Engineer: The target is octanoyltransferase from Cytophaga hutchinsonii; the sequence may be one domain of it.
Target sequence: MHKNTNKSVLVEDLGLIDYQQAWDYQTQLFNSTIEKKLALRDLPEDEQVAPGNFLIFCEHPHVYTLGKSGKREHLLISEAQLQHAQAAYYEINRGGDITYHGPGQLVGYPIFDLDNFFTDIHKYLRYIEEAIILTLADFNIVAGRIDGLTGVWIESDNPLKARKICAMGVKASRWVTMHGFALNVQPDLTYFKNIVPCGIDDKAVTSIEQELNTTVSMQAVKDYLLKHLTALFELHIENTTHTT
Starting binder, 65 residues: MSNEKNYKLIVNGREIEITKEEYEEVLDFLAEGLPGLDPDIEVSEALIDVEGPEVYEAIIDFLRR

Structure prediction before any mutation:
């Protein structure tokens, strides 16, 4: 009958999950969404219902991932030192350079069909950044952006003090997204000392814990972030399925 | 500093050094959906990576305008 957008999102919190397992799962959702979307063209018009969207929240055990523009020498430690630090290492087909994930860092993977919202990758990045900026404001942390750099920064207008609190990189194929953002809630920031990202400048990192000098509830961060993502994207949150 | 080519654009595997201004312009150009091309787009800090048929000519023609 009519091609309607679908702003329903299934939110899945995977907890602390192995990086490869989360990568495989998000890839499955990404490919399945694309397949369903393309198959709609062969259905009767009254059966053309756009596939729903997904938002994955998780944390990872210690891991370094090297993207397509990075070099192994941007990781400053050997394989033996990786084992001592109990950190995994992957070279992956993601854009960008080397990065770190670990416990206390909130990772979000939106698997969105942007045809449901807007087919504008620049706006998509800014919307995710805005949700995170608003979430940080709920914790009385003032955050901002640096033109030409993705992510969210503290003291973003001061080149000498600017420090990244959220890293971000995204992919869209047929306007379906994968990857997303990593918000430093309370990770062990010393793990970042083992990398030299090949960005515009070698900038410092920070976390909510460091800015407040105390820990916060990871669940509270997720709740605020979901609230702001919901408002910005006009999401309709589906009930999460549970297993016992 | 405004004319420095510190940003990277990869199109069908071909690396092009671009300015900050060109990076922002390409992001906005990709928002127009490159009619009929349906590219794969990746964006990260100071990096745009685009793949697809005919996207190289479309982006290069845009940058020359």
């Amino acid at each position: 009958m009519h091609k309607n957008t679908n702003k329903s999102v299934l939110v899945e919190d995977l907890g602390l999950i192995d990086y490869q397992q989360a990568w495989d799962y998000q890839t499955q959702l990404f490919n399945s969404t694309i397949e369903k979307k393309l198959a709609l063209r062969d259905l009767p018009e009254d059966e053309q219902v756009a596939p729903g969207n997904f938002l994955i929240f998780c944390e990872h055990p210690h891991v370094y991932t090297l993207g397509k523009s990075g070099k192994r020498e941007h990781l400053l430690i050997s394989e033996a030192q990786l084992q001592h630090a109990q950190a995994a290492y992957y070279e992956i087909n993601r854009g960008g350079d080397i990065t770190y994930h670990g416990p206390g860092q909130l990772v979000g993977y939106p698997i969105f069909d942007l045809d449901n919202f807007f087919t504008d990758i620049h706006k998509y990045l800014r919307y995710i950044e805005e949700a995170i900026i608003l979430t940080l404001a709920d914790f009385n942390i003032v955050a901002g952006r640096i033109d030409g750099l993705t992510g969210v920064w503290i003291e973003s207008d001061n080149p000498l003090k600017a420090r990244k609190i959220c890293a971000m990189g995204v992919k869209a194929s047929r306007w379906v997204t994968m990857h997303g953002f990593a918000l430093n809630v309370q990770p062990d920031l010393t793990y970042f000392k083992n990398i030299v990202p090949c960005g515009i400048d070698d900038k410092a990192v920070t976390s909510i814990e460091q800015e407040l000098n105390t820990t916060v509830s990871m669940q509270a961060v997720k709740d605020y972030l979901l609230k702001h993502l919901t408002a910005l994207f006009e999401l309709h949150i589906e009930n999460t399925t549970h297993t016992t | 500093m405004s004319n420095e080519k510190n940003y990277k654009l990869i199109v069908n595997g071909r690396e092009i050094e671009i300015t900050k201004e060109e990076y922002e312009e390409v992001l906005d150009f990709l928002a127009e959906g490159l009619p009929g091309l349906d590219p794969d787009i990746e964006v990260s800090e100071a990096l745009i990576d685009v793949e697809g048929p005919e996207v190289y000519e479309a982006i290069i023609d845009f940058l020359r305008r």
Every structure and every binding effect discussed here is a computed prediction, not a measurement.

Engineer: The first variant is K20A with Y23F, both on the binder's helix 1. Lys20 packs against the target's Asp147 and Tyr23 against its Gly148. Does the pair leave predicted binding intact?

Analyst: Yes, and the predictions improve it. Ala20 hardly reaches Asp147, Phe23 still packs on Gly148, and the binder's Glu24 gains a salt bridge with target Arg126. Perhaps Phe23 keeps the aromatic contact while shedding a hydroxyl that had no modelled partner, but the two mutations aren't separated. Both carry forward as the current lead.

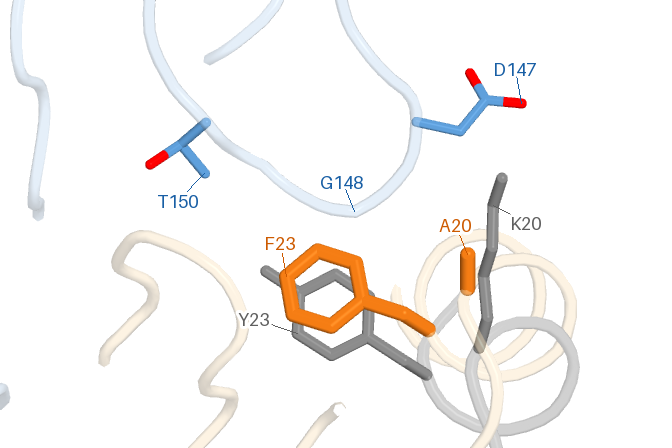
Close-up of K20A and Y23F near target residues Asp147, Gly148 and Thr150, with the old side chains gray, the new ones orange and the target blue. Here and below, any dashes link polar atoms that lie close in one sampled model; the text follows the consensus of the predictions, so the two can differ.

Engineer: Next, S44Y with E45L. Ser44, on strand 3, only grazes target residues such as Gly96 and Thr150. Glu45, in the loop after it, packs on Leu149 and Trp153, bridges to Lys164 and bonds to Thr150 through its backbone. Briefly: this pair and predicted binding?

Analyst: Impairs it, by a large margin. The model finds no trustworthy placement, so there are no new contacts to read. Leucine can't keep Glu45's charge pairing with Lys164, and tyrosine is far bulkier than serine; either could matter. The current lead stands, since only a predicted improvement replaces it.

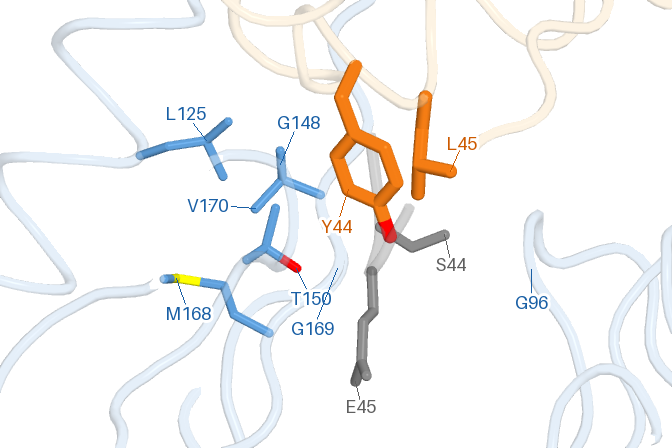
Close-up of S44Y and E45L, laid onto the earlier design's pose, near target residues Gly96, Gly148, Thr150 and Met168.

Engineer: Then E24M with D40A. Glu24, on helix 1, hydrogen-bonds to the target's His122 and the backbone of Gly148 and bridges to Arg126, though it sits near the like-charged Asp147. Asp40, on strand 3, hydrogen-bonds to Ser173. Say we engineered both into the binder. Gain, loss, or no real change in predicted binding?

Analyst: Loss, and a large one. Again no placement can be trusted. Methionine and alanine side chains can't replace those polar contacts, which is a likely reason, but the pair doesn't show which loss weighs more.

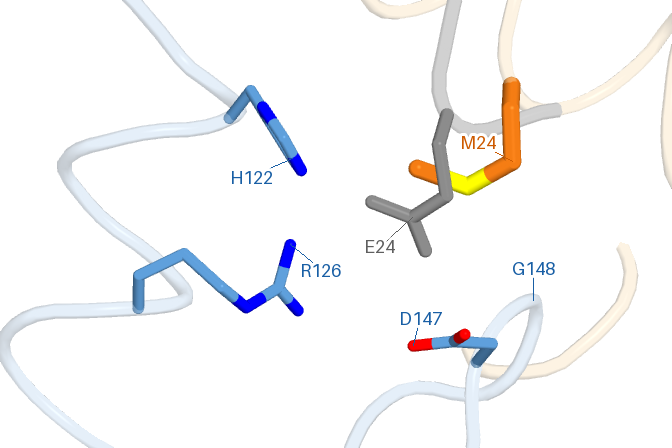
Close-up of E24M near target residues His122, Arg126, Asp147 and Gly148.

Engineer: A20Q with L47Y. Ala20 barely meets the target's Asp147, and Leu47, on strand 4, packs on Gly96. Does this variant leave predicted binding intact?

Analyst: Yes, essentially untouched. Gln20 packs on Asp147 and hydrogen-bonds to its backbone, while Tyr47 spreads over Ser69, Gly95 and Gly96. The binder's Glu45, however, loses its packing on Trp153. The added contacts may simply be offset elsewhere. The lead keeps Ala20 and Leu47.

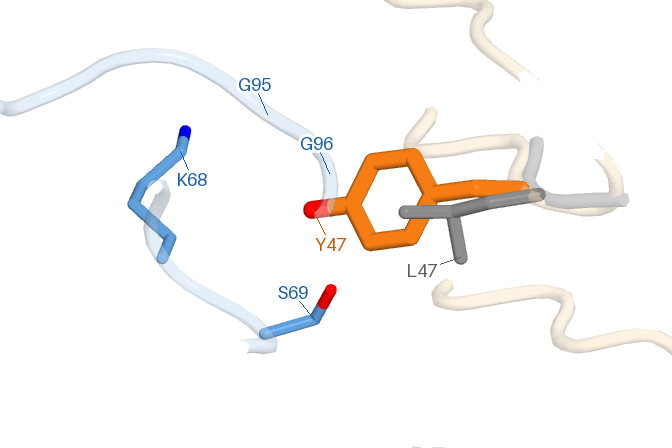
Close-up of L47Y near target residues Lys68, Ser69, Gly95 and Gly96.

Engineer: D40Q with I41L, neighbours on strand 3. Asp40 hydrogen-bonds to the target's Ser173; Ile41 packs on Ile121 and pairs backbone to backbone with Ala172. Briefly: the pair and predicted binding?

Analyst: Impairs it badly. Leu41 keeps the backbone pairing and the Ile121 contact, and adds Trp175. Gln40 packs on Ser173 but no longer hydrogen-bonds to it. That lost bond is a possible cause, though I41L can't be cleared.

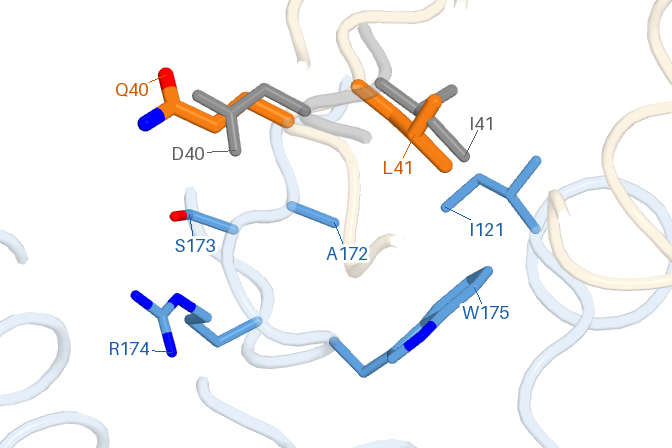
Close-up of D40Q and I41L near target residues Ile121, Ala172, Ser173 and Trp175.

Engineer: D38E, alone, in the loop before strand 3. In the current lead, Asp38 barely touches the target's Arg174. Say we engineered it in. Gain, loss, or no real change in predicted binding?

Analyst: Gain. Glu38 forms a salt bridge with target Arg41 and packs on Trp175. Glutamate has the same charge as aspartate on a longer side chain, which probably lets it reach a partner that aspartate missed. D38E joins the current lead.

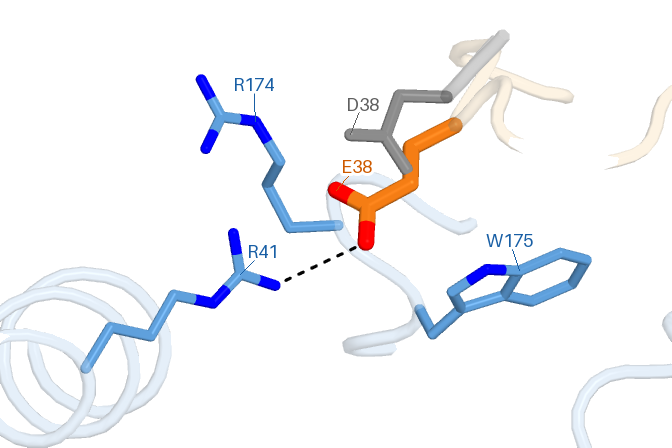
Close-up of D38E near target residues Arg41, Arg174 and Trp175.

Engineer: A46I with D49N. Ala46, in a loop, pairs by backbone with the target's Gly148 and packs on Ile200. Asp49, on strand 4, scarcely meets Lys68. Does this variant leave predicted binding intact?

Analyst: No, the predictions have it impairing binding. Ile46 packs on Cys198 instead, and its backbone bond to Gly148 is gone; Asn49 touches Lys68 as little as before. The binder's Glu45 also loses Leu149. The larger side chain at 46 may disturb a close backbone contact, but D49N came along with it.

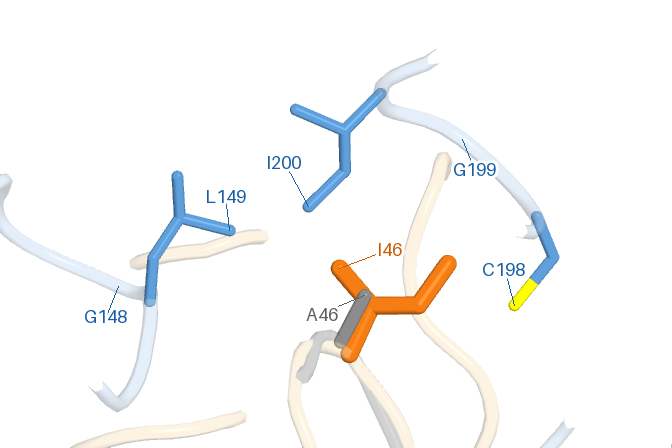
Close-up of A46I near target residues Gly148, Leu149, Cys198 and Ile200.

Engineer: D28Y with P39L. Asp28, on helix 1, hydrogen-bonds to the target's His122. Pro39, in the loop before strand 3, only brushes Ala172. Briefly: these two and predicted binding?

Analyst: Impairs it, heavily. Tyr28 has no steady contact with the target, and Leu39 only skims Ala172, Ser173 and Arg174. The binder's Glu24 also stops packing on His122. Losing Asp28's hydrogen bond is the clearest change, though P39L may contribute.

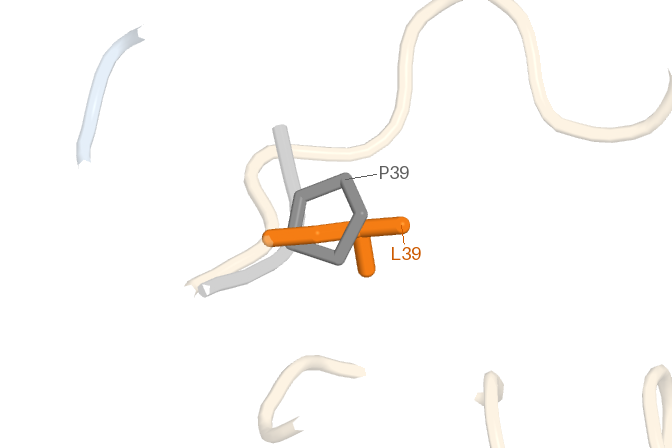
Close-up of P39L, with no target residue close enough to be drawn.

Engineer: F23Y with L27K, both on helix 1. Phe23 packs on the target's Gly148 and Leu27 on His122. Say we engineered both in. Gain, loss, or no real change in predicted binding?

Analyst: Loss, a large one. Tyr23 and Lys27 still pack on the same two target residues, but the binder's Glu24 loses its bridge to Arg126 and its packing on His122. Lysine puts a charge where leucine was nonpolar, which may hurt; the effect of F23Y can't be separated from it.

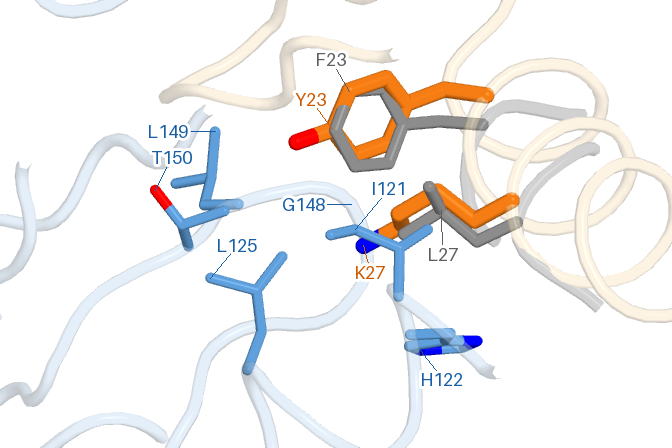
Close-up of F23Y and L27K near target residues Ile121, His122, Gly148 and Leu149.

Engineer: L30P, alone, also on helix 1. Leu30 barely touches the target's Trp175. Does it leave predicted binding intact?

Analyst: No, it's predicted to impair binding. Pro30 actually packs on Trp175, so the direct contact isn't what suffers. Proline lacks the backbone hydrogen that helices use for their own bonding, so a strained helix is the likelier reason. Elsewhere, the binder's Ala46 loses its backbone bond to Gly148.

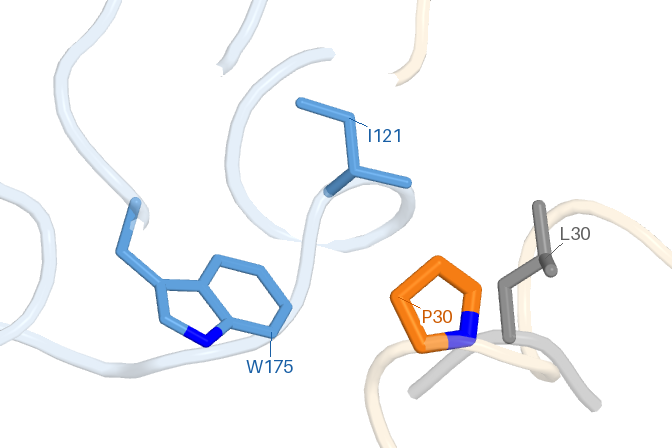
Close-up of L30P near target residues Ile121 and Trp175.

Engineer: L27I with L47M. Leu27 packs on the target's His122, while Leu47 now only skims Ser69 and Gly96. Briefly: the pair and predicted binding?

Analyst: Impairs it strongly. Ile27 still packs on His122 and Met47 packs on Gly95, yet the binder's Glu38 loses its bridge to Arg41 and Ala46 its backbone bond to Gly148. Those losses lie away from both mutations, and the local contacts don't explain them.

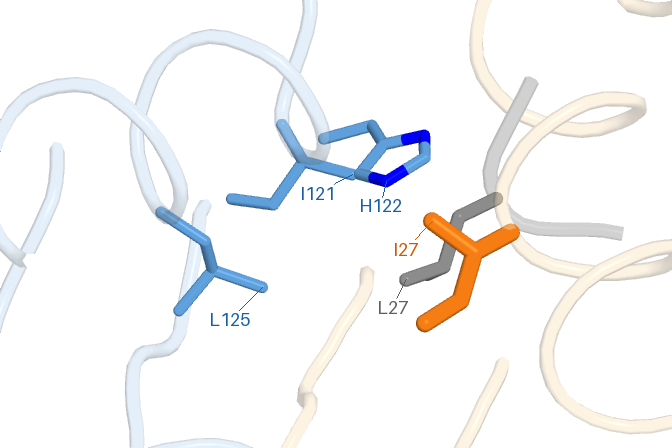
Close-up of L27I near target residues Ile121, His122 and Leu125.

Engineer: Y7F, alone, on strand 1. Tyr7 packs on the target's Gly148, Leu149 and Ile200. Say we engineered it in. Gain, loss, or no real change in predicted binding?

Analyst: No real change. Phe7 keeps Gly148 and Leu149 but drops Ile200. Tyrosine's hydroxyl had no modelled hydrogen bond to the target, so removing it probably costs little. Tyr7 stays in the lead.

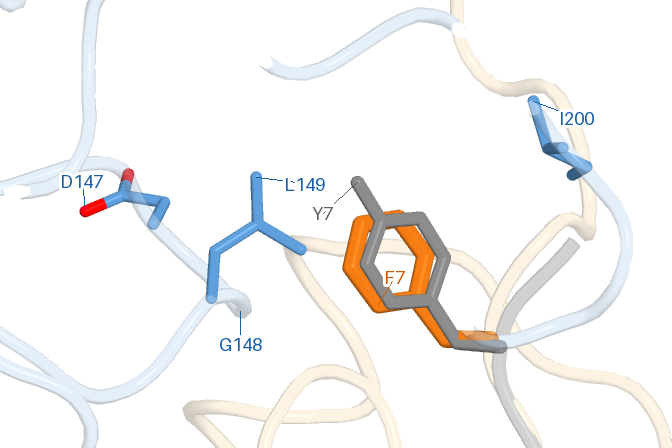
Close-up of Y7F near target residues Asp147, Gly148, Leu149 and Ile200.

Engineer: E24R with E42N. Glu24 has its bonds to the target's His122 and the Gly148 backbone, plus the Arg126 bridge. Glu42, on strand 3, bridges to Lys68, packs on Lys171 and hydrogen-bonds to the backbone of Gly95. Does this variant leave predicted binding intact?

Analyst: No, it's predicted to impair binding severely. Arg24 bridges to Asp147 but gives up His122, Arg126 and Gly148. Asn42 keeps the Gly95 bond and the Lys171 packing without the Lys68 bridge. Removing negative charge opposite Arg126 and Lys68 is a reasonable explanation, shared between the two positions.

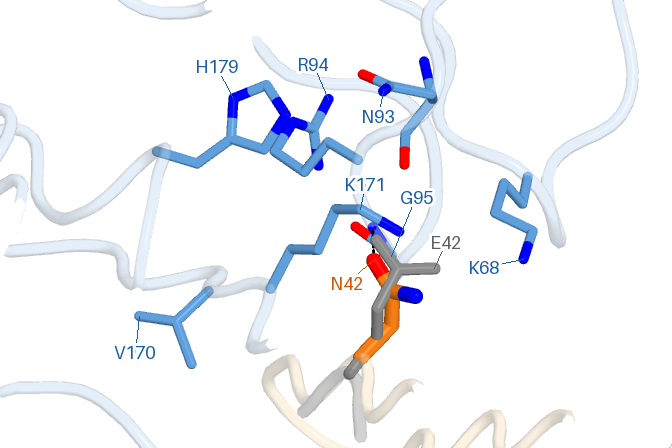
Close-up of E42N near target residues Lys68, Arg94, Gly95 and Lys171.

Engineer: L30Y with E42L. Leu30 barely meets the target's Trp175; Glu42 has its Lys68 bridge, Gly95 backbone bond and Lys171 packing. Briefly: this pair and predicted binding?

Analyst: Impairs it by a wide margin, with no dependable placement to inspect. Leucine can't make Glu42's salt bridge or side-chain hydrogen bond, a likely part of the problem, but L30Y may share the blame.

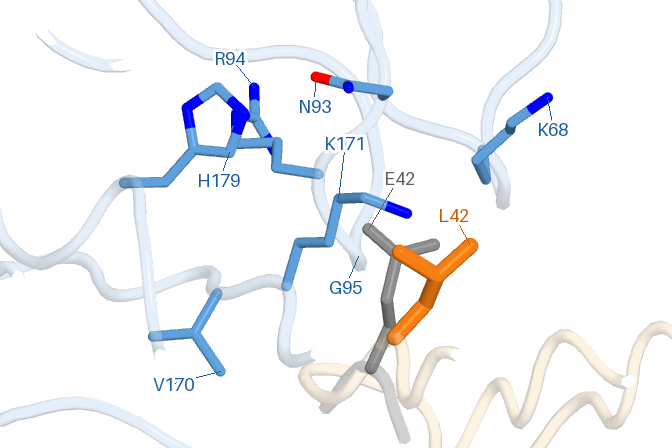
Close-up of E42L near target residues Lys68, Arg94, Gly95 and Lys171.

Engineer: Y7F again, now with L27Y. Tyr7 packs on the target's Gly148, Leu149 and Ile200, and Leu27 on His122. Say we engineered both in. Gain, loss, or no real change in predicted binding?

Analyst: Loss, and a large one. Phe7 behaves as it did alone, and Tyr27 packs on both Ile121 and His122. But the binder's Phe23 loses Gly148, and Glu24 loses Arg126. Since Y7F alone changes little, L27Y is the likely culprit; its extra bulk may push neighbouring contacts out of place.

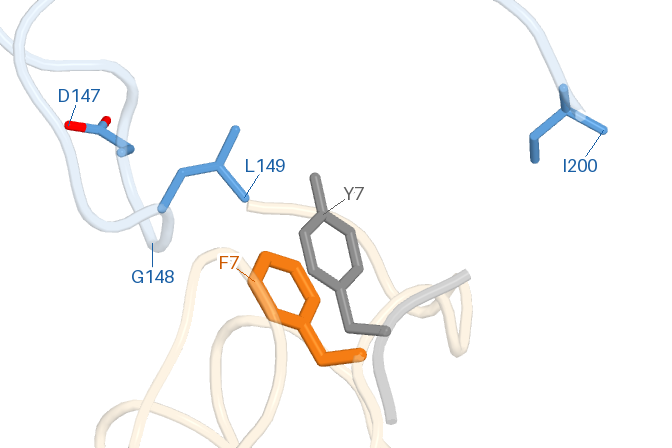
Close-up of Y7F near target residues Asp147, Gly148, Leu149 and Ile200.

Engineer: S44I with D49N. Ser44 lightly touches the target's Gly95, Gly96, Thr150, Met168 and Gly169, and Asp49 scarcely reaches Lys68. Does this variant leave predicted binding intact?

Analyst: No, it's predicted to impair binding greatly, and no placement is reliable. Isoleucine is much larger than serine, so crowding at 44 is plausible, as with S44Y. Both tests at 44 included a second mutation, however.

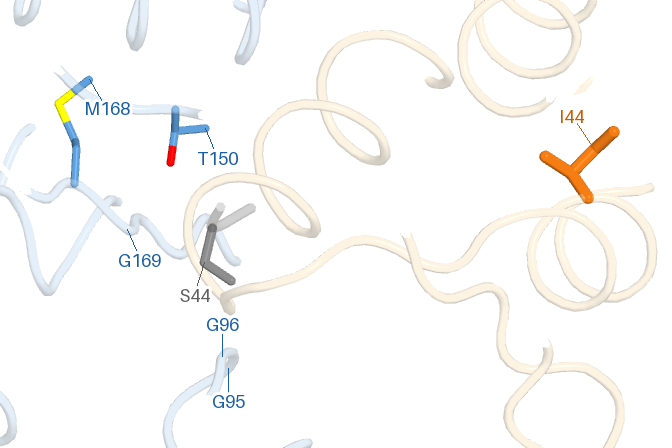
Close-up of S44I, laid onto the earlier design's pose, near target residues Gly95, Gly96, Thr150 and Met168.

Engineer: Y7R with E21R. Tyr7 packs on the target's Gly148, Leu149 and Ile200; Glu21, on helix 1, has no steady contact. Briefly: the pair and predicted binding?

Analyst: Improves it. Arg7 hydrogen-bonds to the backbone of Asp147 and Gly148 while still packing on Gly148 and Leu149. Arg21 remains without a steady contact. The new polar bonds at 7 are the likeliest reason, though E21R's share is unknown. Both mutations enter the current lead.

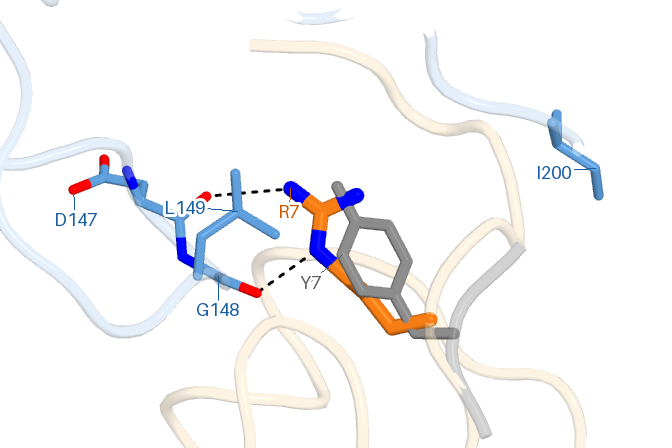
Close-up of Y7R near target residues Asp147, Gly148, Leu149 and Ile200.

Engineer: F23M, alone. Phe23 packs on the target's Gly148. Say we engineered it in. Gain, loss, or no real change in predicted binding?

Analyst: Loss. Met23 still packs on Gly148, but the binder's Met1 loses Asp147, and Glu45 loses Trp153. Methionine is nonpolar but not aromatic, so a flat ring may suit this spot better.

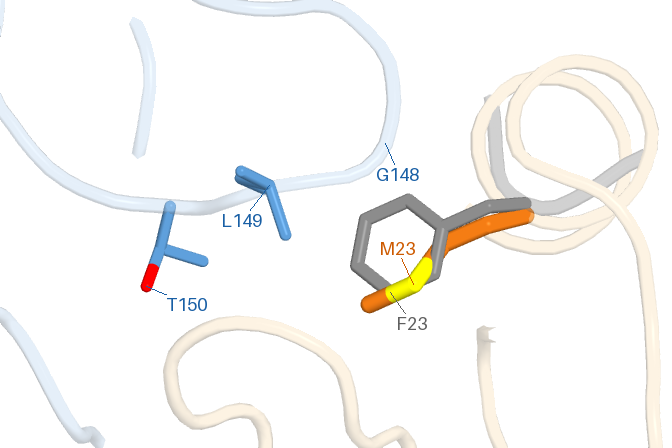
Close-up of F23M near target residues Gly148, Leu149 and Thr150.

Engineer: Which design finishes best?

Analyst: The lead carrying Y7R, K20A, E21R, Y23F and D38E, predicted to bind far better than the start.
Final binder: MSNEKNRKLIVNGREIEITAREFEEVLDFLAEGLPGLEPDIEVSEALIDVEGPEVYEAIIDFLRR

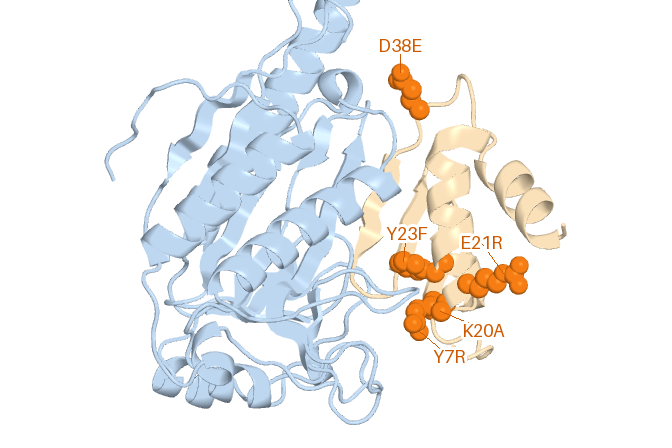
The whole final complex, with the target pale blue, the binder pale orange and the side chains that differ from the start as orange spheres.

Engineer: So what does this target want from a binder?

Analyst: The predictions favor acidic side chains facing its basic patches: Glu24 toward Arg126, Glu38 toward Arg41, Glu42 toward Lys68 and Glu45 toward Lys164. Glu24 and Asp28 also hydrogen-bond to His122, and Asp40 to Ser173. Every variant that replaced 24, 28, 40, 42 or 45 is predicted far worse, though always alongside a second mutation.

Between those sites, keep Leu27 on His122; lysine, isoleucine and tyrosine all accompany large predicted losses, with tyrosine the best isolated. Phe23 suits Gly148, and Arg7 can reach the backbone of Asp147 and Gly148. On strand 3, Ile41 and Val43 pack on the target and pair with its backbone at Ala172 and Val170.

Avoid proline at 30, and be wary of bulk at 44 and 46, where the evidence is confounded. Positions 20 and 47 look more forgiving, as A20Q with L47Y changes little. Above all, more contact isn't always better: several variants gain packing and are still predicted to bind worse.